Designing an antibody Fv against an OmpA family protein from Pseudoxanthomonas

Target sequence: MAAADVVDGRSARILFDSGSAVVPADTSARLSGVLGTLSADPGKRVRVSGFHDASGDAAANEALAKQRAEAIQQWLVVNGVAADRITLDKPAQTTGSGDADEARRVDVLVE

Starting Fv, numbered sequentially along each chain: VH: QVQLQESGPGLVKPSQTLSLTCSFSGFSLTNTMYGLGWIRQPSGKGLEWLAYISALDIKLYNPSLKSRLTISKDTSKNQVSLKITSVTAADTAVYFCARFDMYAYSYWGQGTLVTVSS VL: DIQMTQSTSSLSASVGDRVTITCRASQRIDKYLAWYQQKPGKAVKLLIYYASNLQSGVPSRFSGSGSGTDYTLTISSLQQEDFATYFCQQTSWSSWTFGQGTKLEIK

Computed backbone of the complex, before any changes:
């Protein structure tokens, strides 16, 4: 029996391949709850933050984190979230938490 | 290569429903990074956005017209359709379909003229 | 709705001139603005997206600038083939509105 499948309407994490800002194939599944919440309440906004793992050149990694966030922003716009409802947030540290697979991500939070 | 082609009735009588089809090639609406919109232009006038549909079937409508508009897609046929009910002379225009795939509509069809006249 | 205003409906210029076309939004659109070119009897062509990014295949004499509510399209040295109508469009609000167009006529 699998763990309960919970679709969180407030937040999501989109995991990226090493060195890539290509929007992952599972993005629609991971963002379905967030899209539902934003559709149900036009007053809500979404914060998008990009991250990288600990390896490699620091300047290149910051650019990659930004590119990942921008790719998810574009995906949200194509899928009906008005651009003025999206905030691209630069975290104080762009190195993601957890192991490398979890660190390479974009965090999406409904506010 | 990306191509879009609009087709429509040419002439429609007032009060009837206008039906338009956009047939496209070179991409598929299975890619969730794409959407397709309809834009119209009355003779000698500017461009007016009408409707939009994404690969996930998210639909957006021009608020001033939305009670009269229905957009739909047939992904297997690479077609998107628009219906406009209760047409009047104000609906006489060239109708374009276009693909949205970045921050803008980057590929447009050549347009099809629809005239509303009795 | 966000209204897009192109205050000049028609502009005349000569080949070689520097031409600037303006577009103003009724609210901040934060660079979610595109510029399009339409020639008579032809499909609309995207020139500039996100206020300043040149679309692939568009000549480098075209450029875009601006922020907030005020945006410009510049043609640095006008060519014969640039006779067209130019439209701005905002993509910040879900209703995606166009300016009314600026017709550029070659003297």

All structures and binding effects described here are computed predictions, and none is an experimental measurement.

1. Q: Is light-chain Y32H likely to improve, impair or maintain binding? A: It is predicted to improve binding over the starting design. In CDR-L1, Tyr32 hydrogen-bonds to target Gln73 and rests against target Ala83. The smaller histidine keeps the Ala83 contact and gives up the hydrogen bond. Meanwhile, heavy-chain Met102 gains a contact with target Ala71 and a backbone hydrogen bond to target Gln74, so the smaller ring may let CDR-H3 settle closer to that helix. This variant becomes the incumbent, the design on which the next change is made.

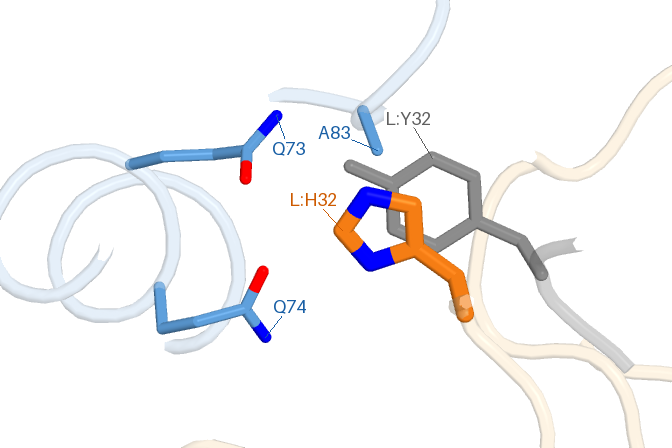
Light-chain Y32H beside target Gln73, Gln74 and Ala83, with the old side chain in gray, the new one in orange and target residues in blue. Throughout, dashed lines are the polar contacts of just the one model drawn; the discussion ignores those that don't recur across predictions.

2. Q: Is heavy-chain M33W worth making? A: Probably not, as binding is predicted to fall sharply. Met33, in CDR-H1, makes a nonpolar contact with Val23 in a target loop. With tryptophan there is no reliable pose, so the new contacts cannot be read. One plausible reason is that a rigid indole cannot fit where a slim, flexible methionine does. The incumbent keeps Met33.

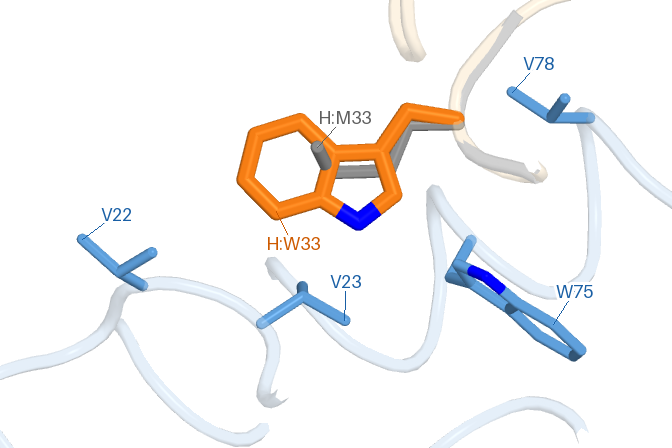
Heavy-chain M33W with target Val22, Val23, Trp75 and Val78.

3. Q: Does the heavy-chain L56T variant show enhanced affinity over the incumbent? A: No, its predicted affinity is diminished. Leu56, in CDR-H2, lies against target Trp75 and Asn79. Threonine still touches Asn79 and adds a hydrogen bond to it, but no longer reaches Trp75. Nearby, heavy-chain Tyr52 loses its packing against target Val78, and heavy-chain Ser54 its hydrogen bond to Asn79. The new polar contact seems a poor trade for the lost hydrophobic packing, and Leu56 stays.

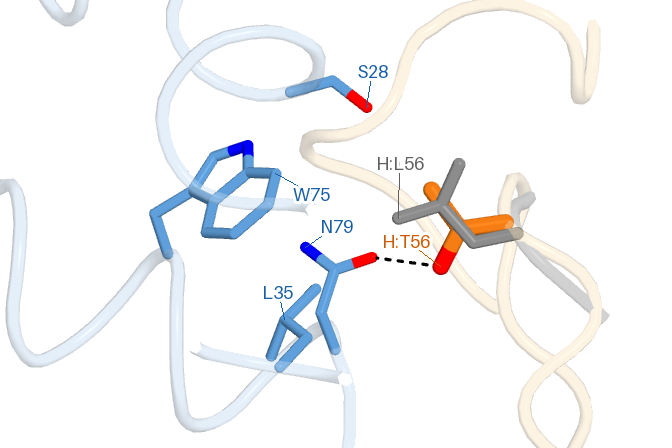
Heavy-chain L56T with target Ser28, Leu35, Trp75 and Asn79.

4. Q: How does light-chain W93S change binding to the target? A: It boosts predicted binding. Trp93, in CDR-L3, leans on target Asp84, whereas serine only grazes target Ala82 and Asp84. No new contact accounts for the gain. Perhaps a bulky indole is an awkward neighbor for a carboxylate that prefers to stay in water. W93S joins Y32H in the incumbent.

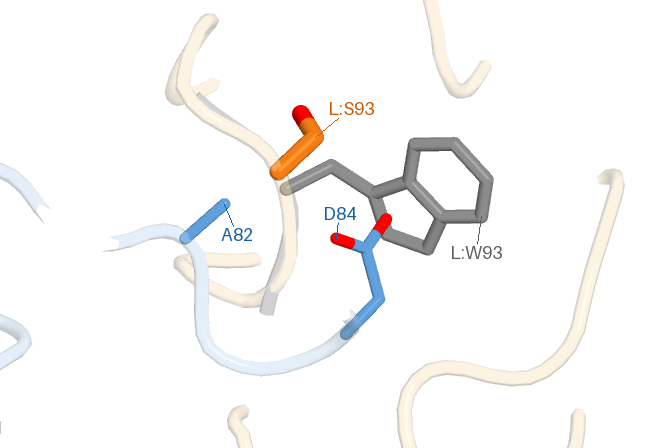
Light-chain W93S with target Ala82 and Asp84.

5. Q: Would heavy-chain T32I together with light-chain S92D improve, impair or maintain binding? A: The pair is predicted to impair it severely. In CDR-H1, Thr32 sits against target Trp75 and hydrogen-bonds to it, with backbone hydrogen bonds to target Trp75 and Asn79 as well. Isoleucine retains only the packing. In CDR-L3, Asp92 preserves serine's backbone bonds with target Ala83 and Asp84, but presses a negative charge close to that of Asp84. Elsewhere, heavy-chain Met33 gains contact with Trp75, and heavy-chain Met102 loses its backbone bond to target Gln74. Lost hydrogen bonds and charge repulsion could both contribute, and this step cannot separate them. Neither change is kept.

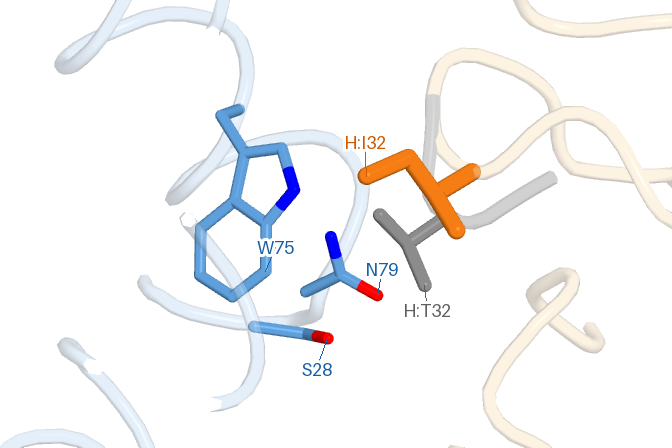
Heavy-chain T32I with target Ser28, Trp75 and Asn79.

6. Q: Consider light-chain S92H: is it worth it? A: Not for binding, where little difference is expected. Histidine keeps the backbone-to-backbone hydrogen bonds that Ser92 forms with target Ala83 and Asp84, and adds packing against both. The extra contact brings no evident benefit, which suggests that the main chain does most of the work here. The incumbent is unchanged.

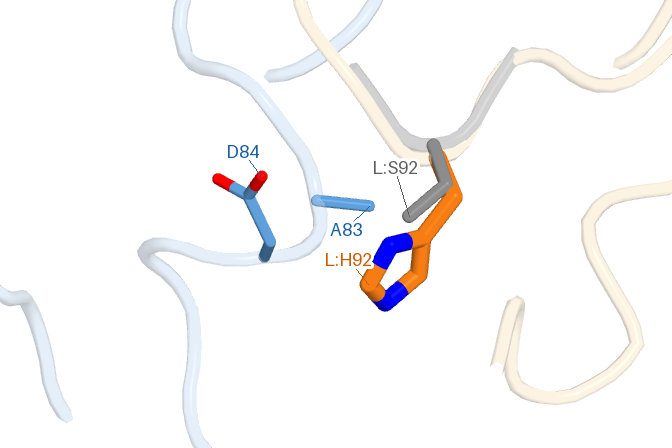
Light-chain S92H with target Ala83 and Asp84.

7. Q: Does heavy-chain I58N give higher affinity than the incumbent? A: No, the predicted affinity is comparable. Ile58, in CDR-H2, touches target Asn79, and the polar asparagine does too. Heavy-chain Ser54 loses its hydrogen bond to Asn79, while light-chain His32 picks up a contact with target Gln73. Position 58 appears not to need a hydrophobic side chain, but with nothing gained, isoleucine remains.

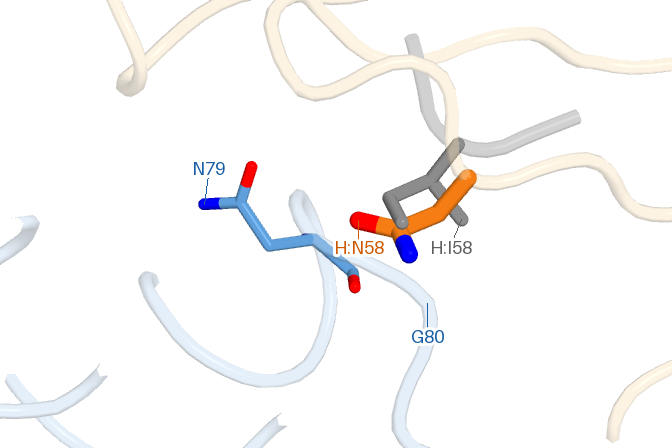
Heavy-chain I58N with target Asn79 and Gly80.

8. Q: What does heavy-chain S54L do to binding? A: It greatly erodes predicted binding. Ser54, in CDR-H2, hydrogen-bonds to target Asn79, and the leucine variant cannot be placed on the target with confidence. The same bond disappears in step 7 at no clear cost, so its loss is unlikely to be the whole explanation. More probably, leucine is too bulky for this spot. Ser54 is retained.

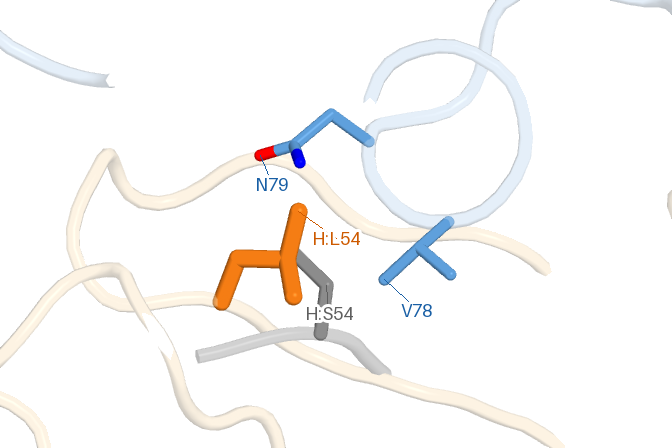
Heavy-chain S54L with target Val78 and Asn79.

9. Q: Should we expect heavy-chain L56Q to improve, impair or maintain binding? A: It is expected to impair binding greatly. Like threonine in step 3, glutamine touches and hydrogen-bonds to target Asn79 while giving up leucine's contact with target Trp75. This time heavy-chain Thr32 also loses its packing and hydrogen bonds with Trp75. A new hydrogen bond from light-chain His32 to target Gln73 apparently cannot compensate. Leu56 may help hold the neighboring contacts around the target's indole, and it stays in place.

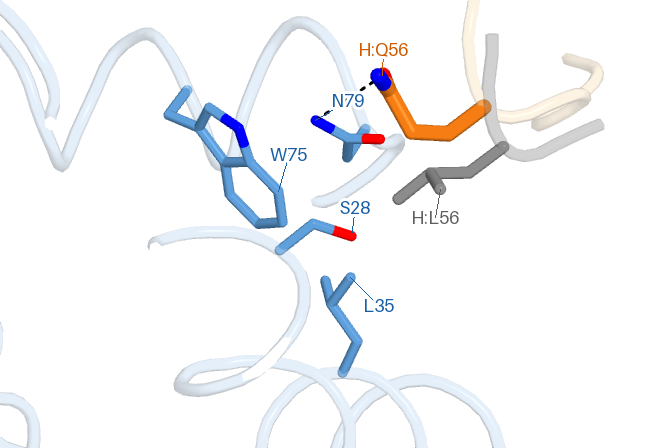
Heavy-chain L56Q with target Ser28, Leu35, Trp75 and Asn79.

10. Q: Would heavy-chain T32G be worthwhile? A: Probably not, since a large drop in binding is predicted. Glycine preserves the backbone hydrogen bonds to target Trp75 and Asn79, but threonine's side-chain hydrogen bond and packing with Trp75 are gone. Because this change comes alone, it points to the value of the threonine side chain, although glycine may also loosen the loop. The incumbent keeps Thr32.

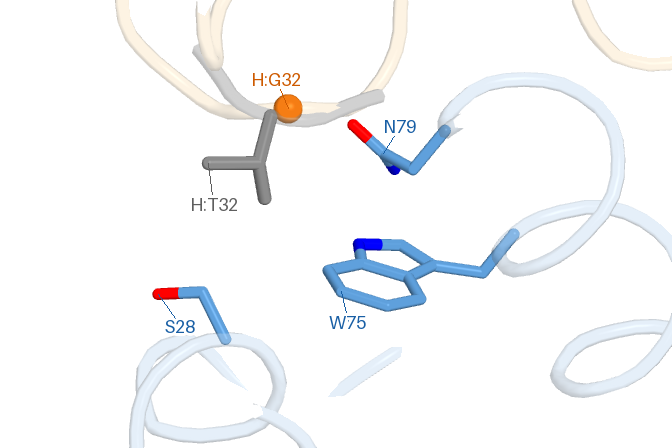
Heavy-chain T32G with target Ser28, Trp75 and Asn79.

11. Q: Does the heavy-chain L56F variant bind more tightly than the incumbent? A: No, its computed affinity is far lower. Leucine fits against target Trp75 and Asn79, whereas phenylalanine yields no dependable pose to inspect. Read with steps 3 and 9, this suggests that the site needs a particular size and shape as well as nonpolar character. Leu56 is kept again.

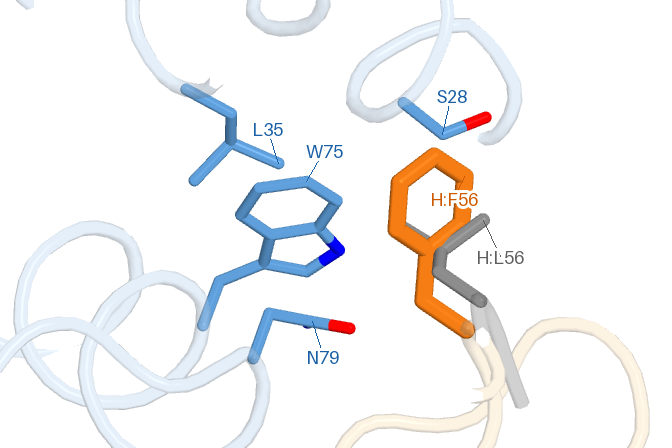
Heavy-chain L56F with target Ser28, Leu35, Trp75 and Asn79.

12. Q: Briefly, how does light-chain S92N affect binding? A: It leaves predicted binding about as it is. Asparagine makes the same main-chain hydrogen bonds with target Ala83 and Asp84 as serine. It resembles the aspartate of step 5 without the charge, which fits the idea of repulsion there, though the accompanying heavy-chain T32I prevents a firm conclusion. The change is not carried forward.

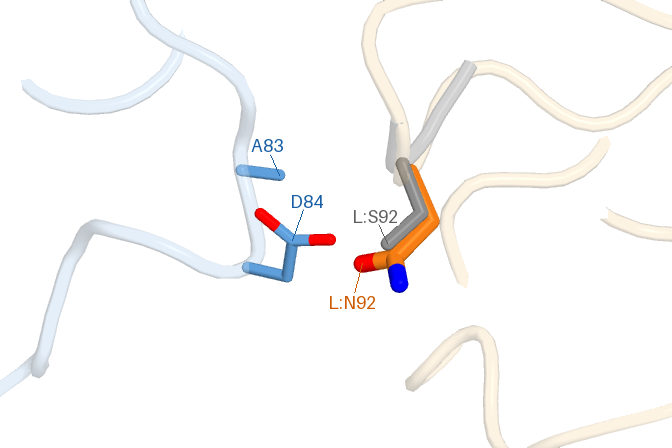
Light-chain S92N with target Ala83 and Asp84.

13. Q: Do heavy-chain T32D and heavy-chain Y52L, made together, improve, impair or maintain binding? A: They are predicted to impair it. Aspartate keeps most of threonine's contacts with target Trp75 and Asn79, but loses the backbone hydrogen bond to Trp75. In CDR-H2, Tyr52 lies against target Val78 and hydrogen-bonds to its backbone, while leucine, shorter and without a hydroxyl, scarcely reaches it. Heavy-chain Met102 also loses its backbone bond to target Gln74. Either change or both could be responsible, and both are set aside.

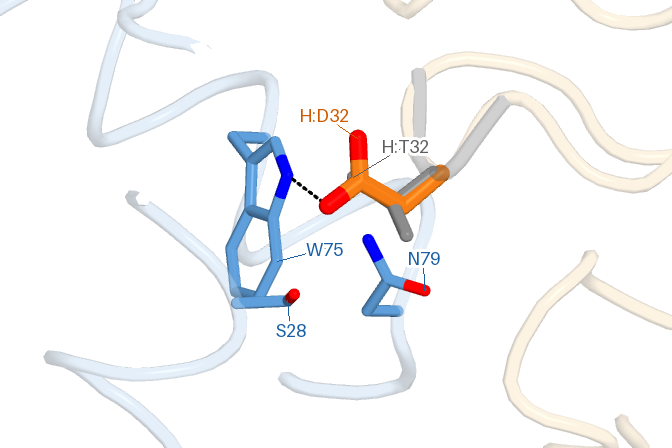
Heavy-chain T32D with target Ser28, Trp75 and Asn79.

14. Q: Is it worth combining heavy-chain M102L with light-chain S92Y? A: Probably, yes, as a gain in binding is predicted. In CDR-H3, Met102 touches target Ala71 and Gln74. Leucine keeps the packing and backbone hydrogen bond with Gln74 and trades Ala71 for target Trp75. Light-chain Tyr92 retains the backbone bonds with target Ala83 and Asp84 and now rests against both. Heavy-chain Thr32 gains contact with target Ser28, as does light-chain His32 with target Gln73. On the other hand, heavy-chain Ser54 loses its bond to target Asn79, and light-chain Lys31 comes near the similarly charged target Lys66. The added packing may outweigh these costs, but neither change is tested alone, so the credit belongs to the pair. Both enter the incumbent.

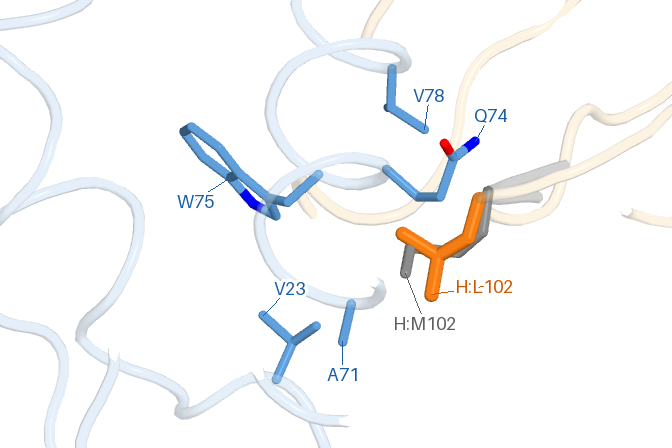
Heavy-chain M102L with target Val23, Ala71, Gln74, Trp75 and Val78.

15. Q: Does heavy-chain Y34N enhance affinity over the incumbent? A: No, the modelled affinity is comparable. Tyr34, in CDR-H1, only brushes target Val78, and the same holds for asparagine. Neither side chain seems to contribute much to the interface, and Tyr34 remains.

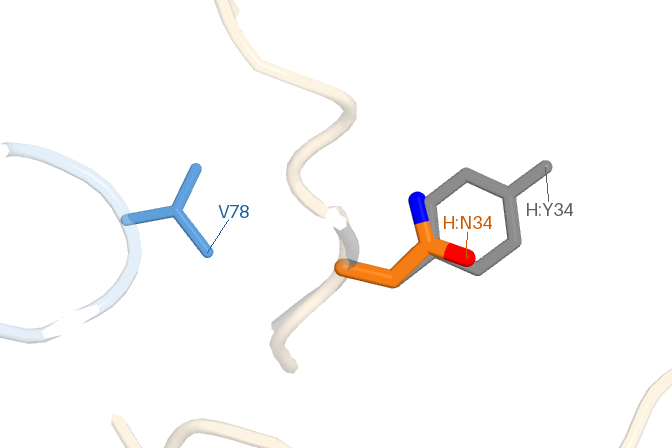
Heavy-chain Y34N with target Val78.

The best design overall is the incumbent from step 14. It carries light-chain Y32H, S92Y and W93S with heavy-chain M102L. Its interface is modelled with confidence, and it is predicted to bind far better than the starting design.

Final Fv: VH: QVQLQESGPGLVKPSQTLSLTCSFSGFSLTNTMYGLGWIRQPSGKGLEWLAYISALDIKLYNPSLKSRLTISKDTSKNQVSLKITSVTAADTAVYFCARFDLYAYSYWGQGTLVTVSS VL: DIQMTQSTSSLSASVGDRVTITCRASQRIDKHLAWYQQKPGKAVKLLIYYASNLQSGVPSRFSGSGSGTDYTLTISSLQQEDFATYFCQQTYSSSWTFGQGTKLEIK

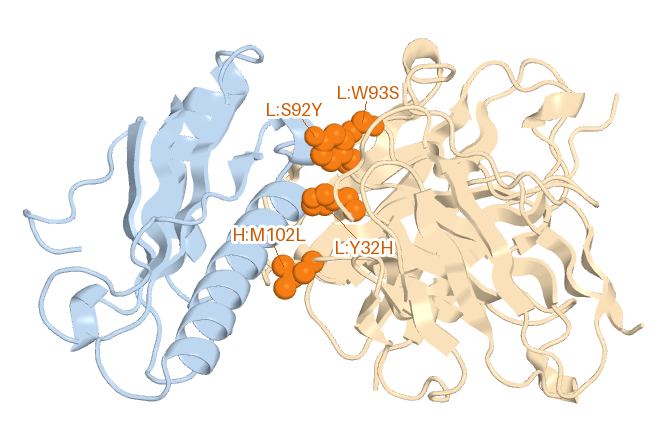
The whole final complex, with the target in pale blue, the binder in pale orange and the side chains that differ from the start as orange spheres.

The predictions favor a binder that grips the target helix from Glu70 through Asn79, especially around Trp75. On the heavy chain, they prefer threonine at position 32, which offers Trp75 both packing and hydrogen bonding, and a medium-sized aliphatic leucine at 56. They also favor a flexible methionine at 33 against target Val23 and a small serine at 54. Heavy-chain Tyr52 and Phe100 cover target Val78, and heavy-chain Leu102 meets target Gln74 and Trp75, although positions 52 and 102 are tested only in paired changes and 100 is never varied.

On the light chain, the predictions favor histidine over tyrosine at 32, near target Gln73, Gln74 and Ala83, and serine over tryptophan at 93. Light-chain Tyr50, also never varied, touches target Glu70 and hydrogen-bonds to Gln73. Light-chain position 92 holds target Ala83 and Asp84 through its backbone and accepts neutral side chains of several sizes, with tyrosine favored in combination with heavy-chain Leu102. Heavy-chain positions 34 and 58 each tolerate asparagine.

The predictions argue against added bulk at heavy-chain 33, 54 and 56, polar replacements at heavy-chain 56, and removal of the side chain at heavy-chain 32. Less certainly, they discourage a negative charge beside target Asp84. Above all, they favor keeping close contact with target Trp75, even when giving it up would bring a new hydrogen bond nearby.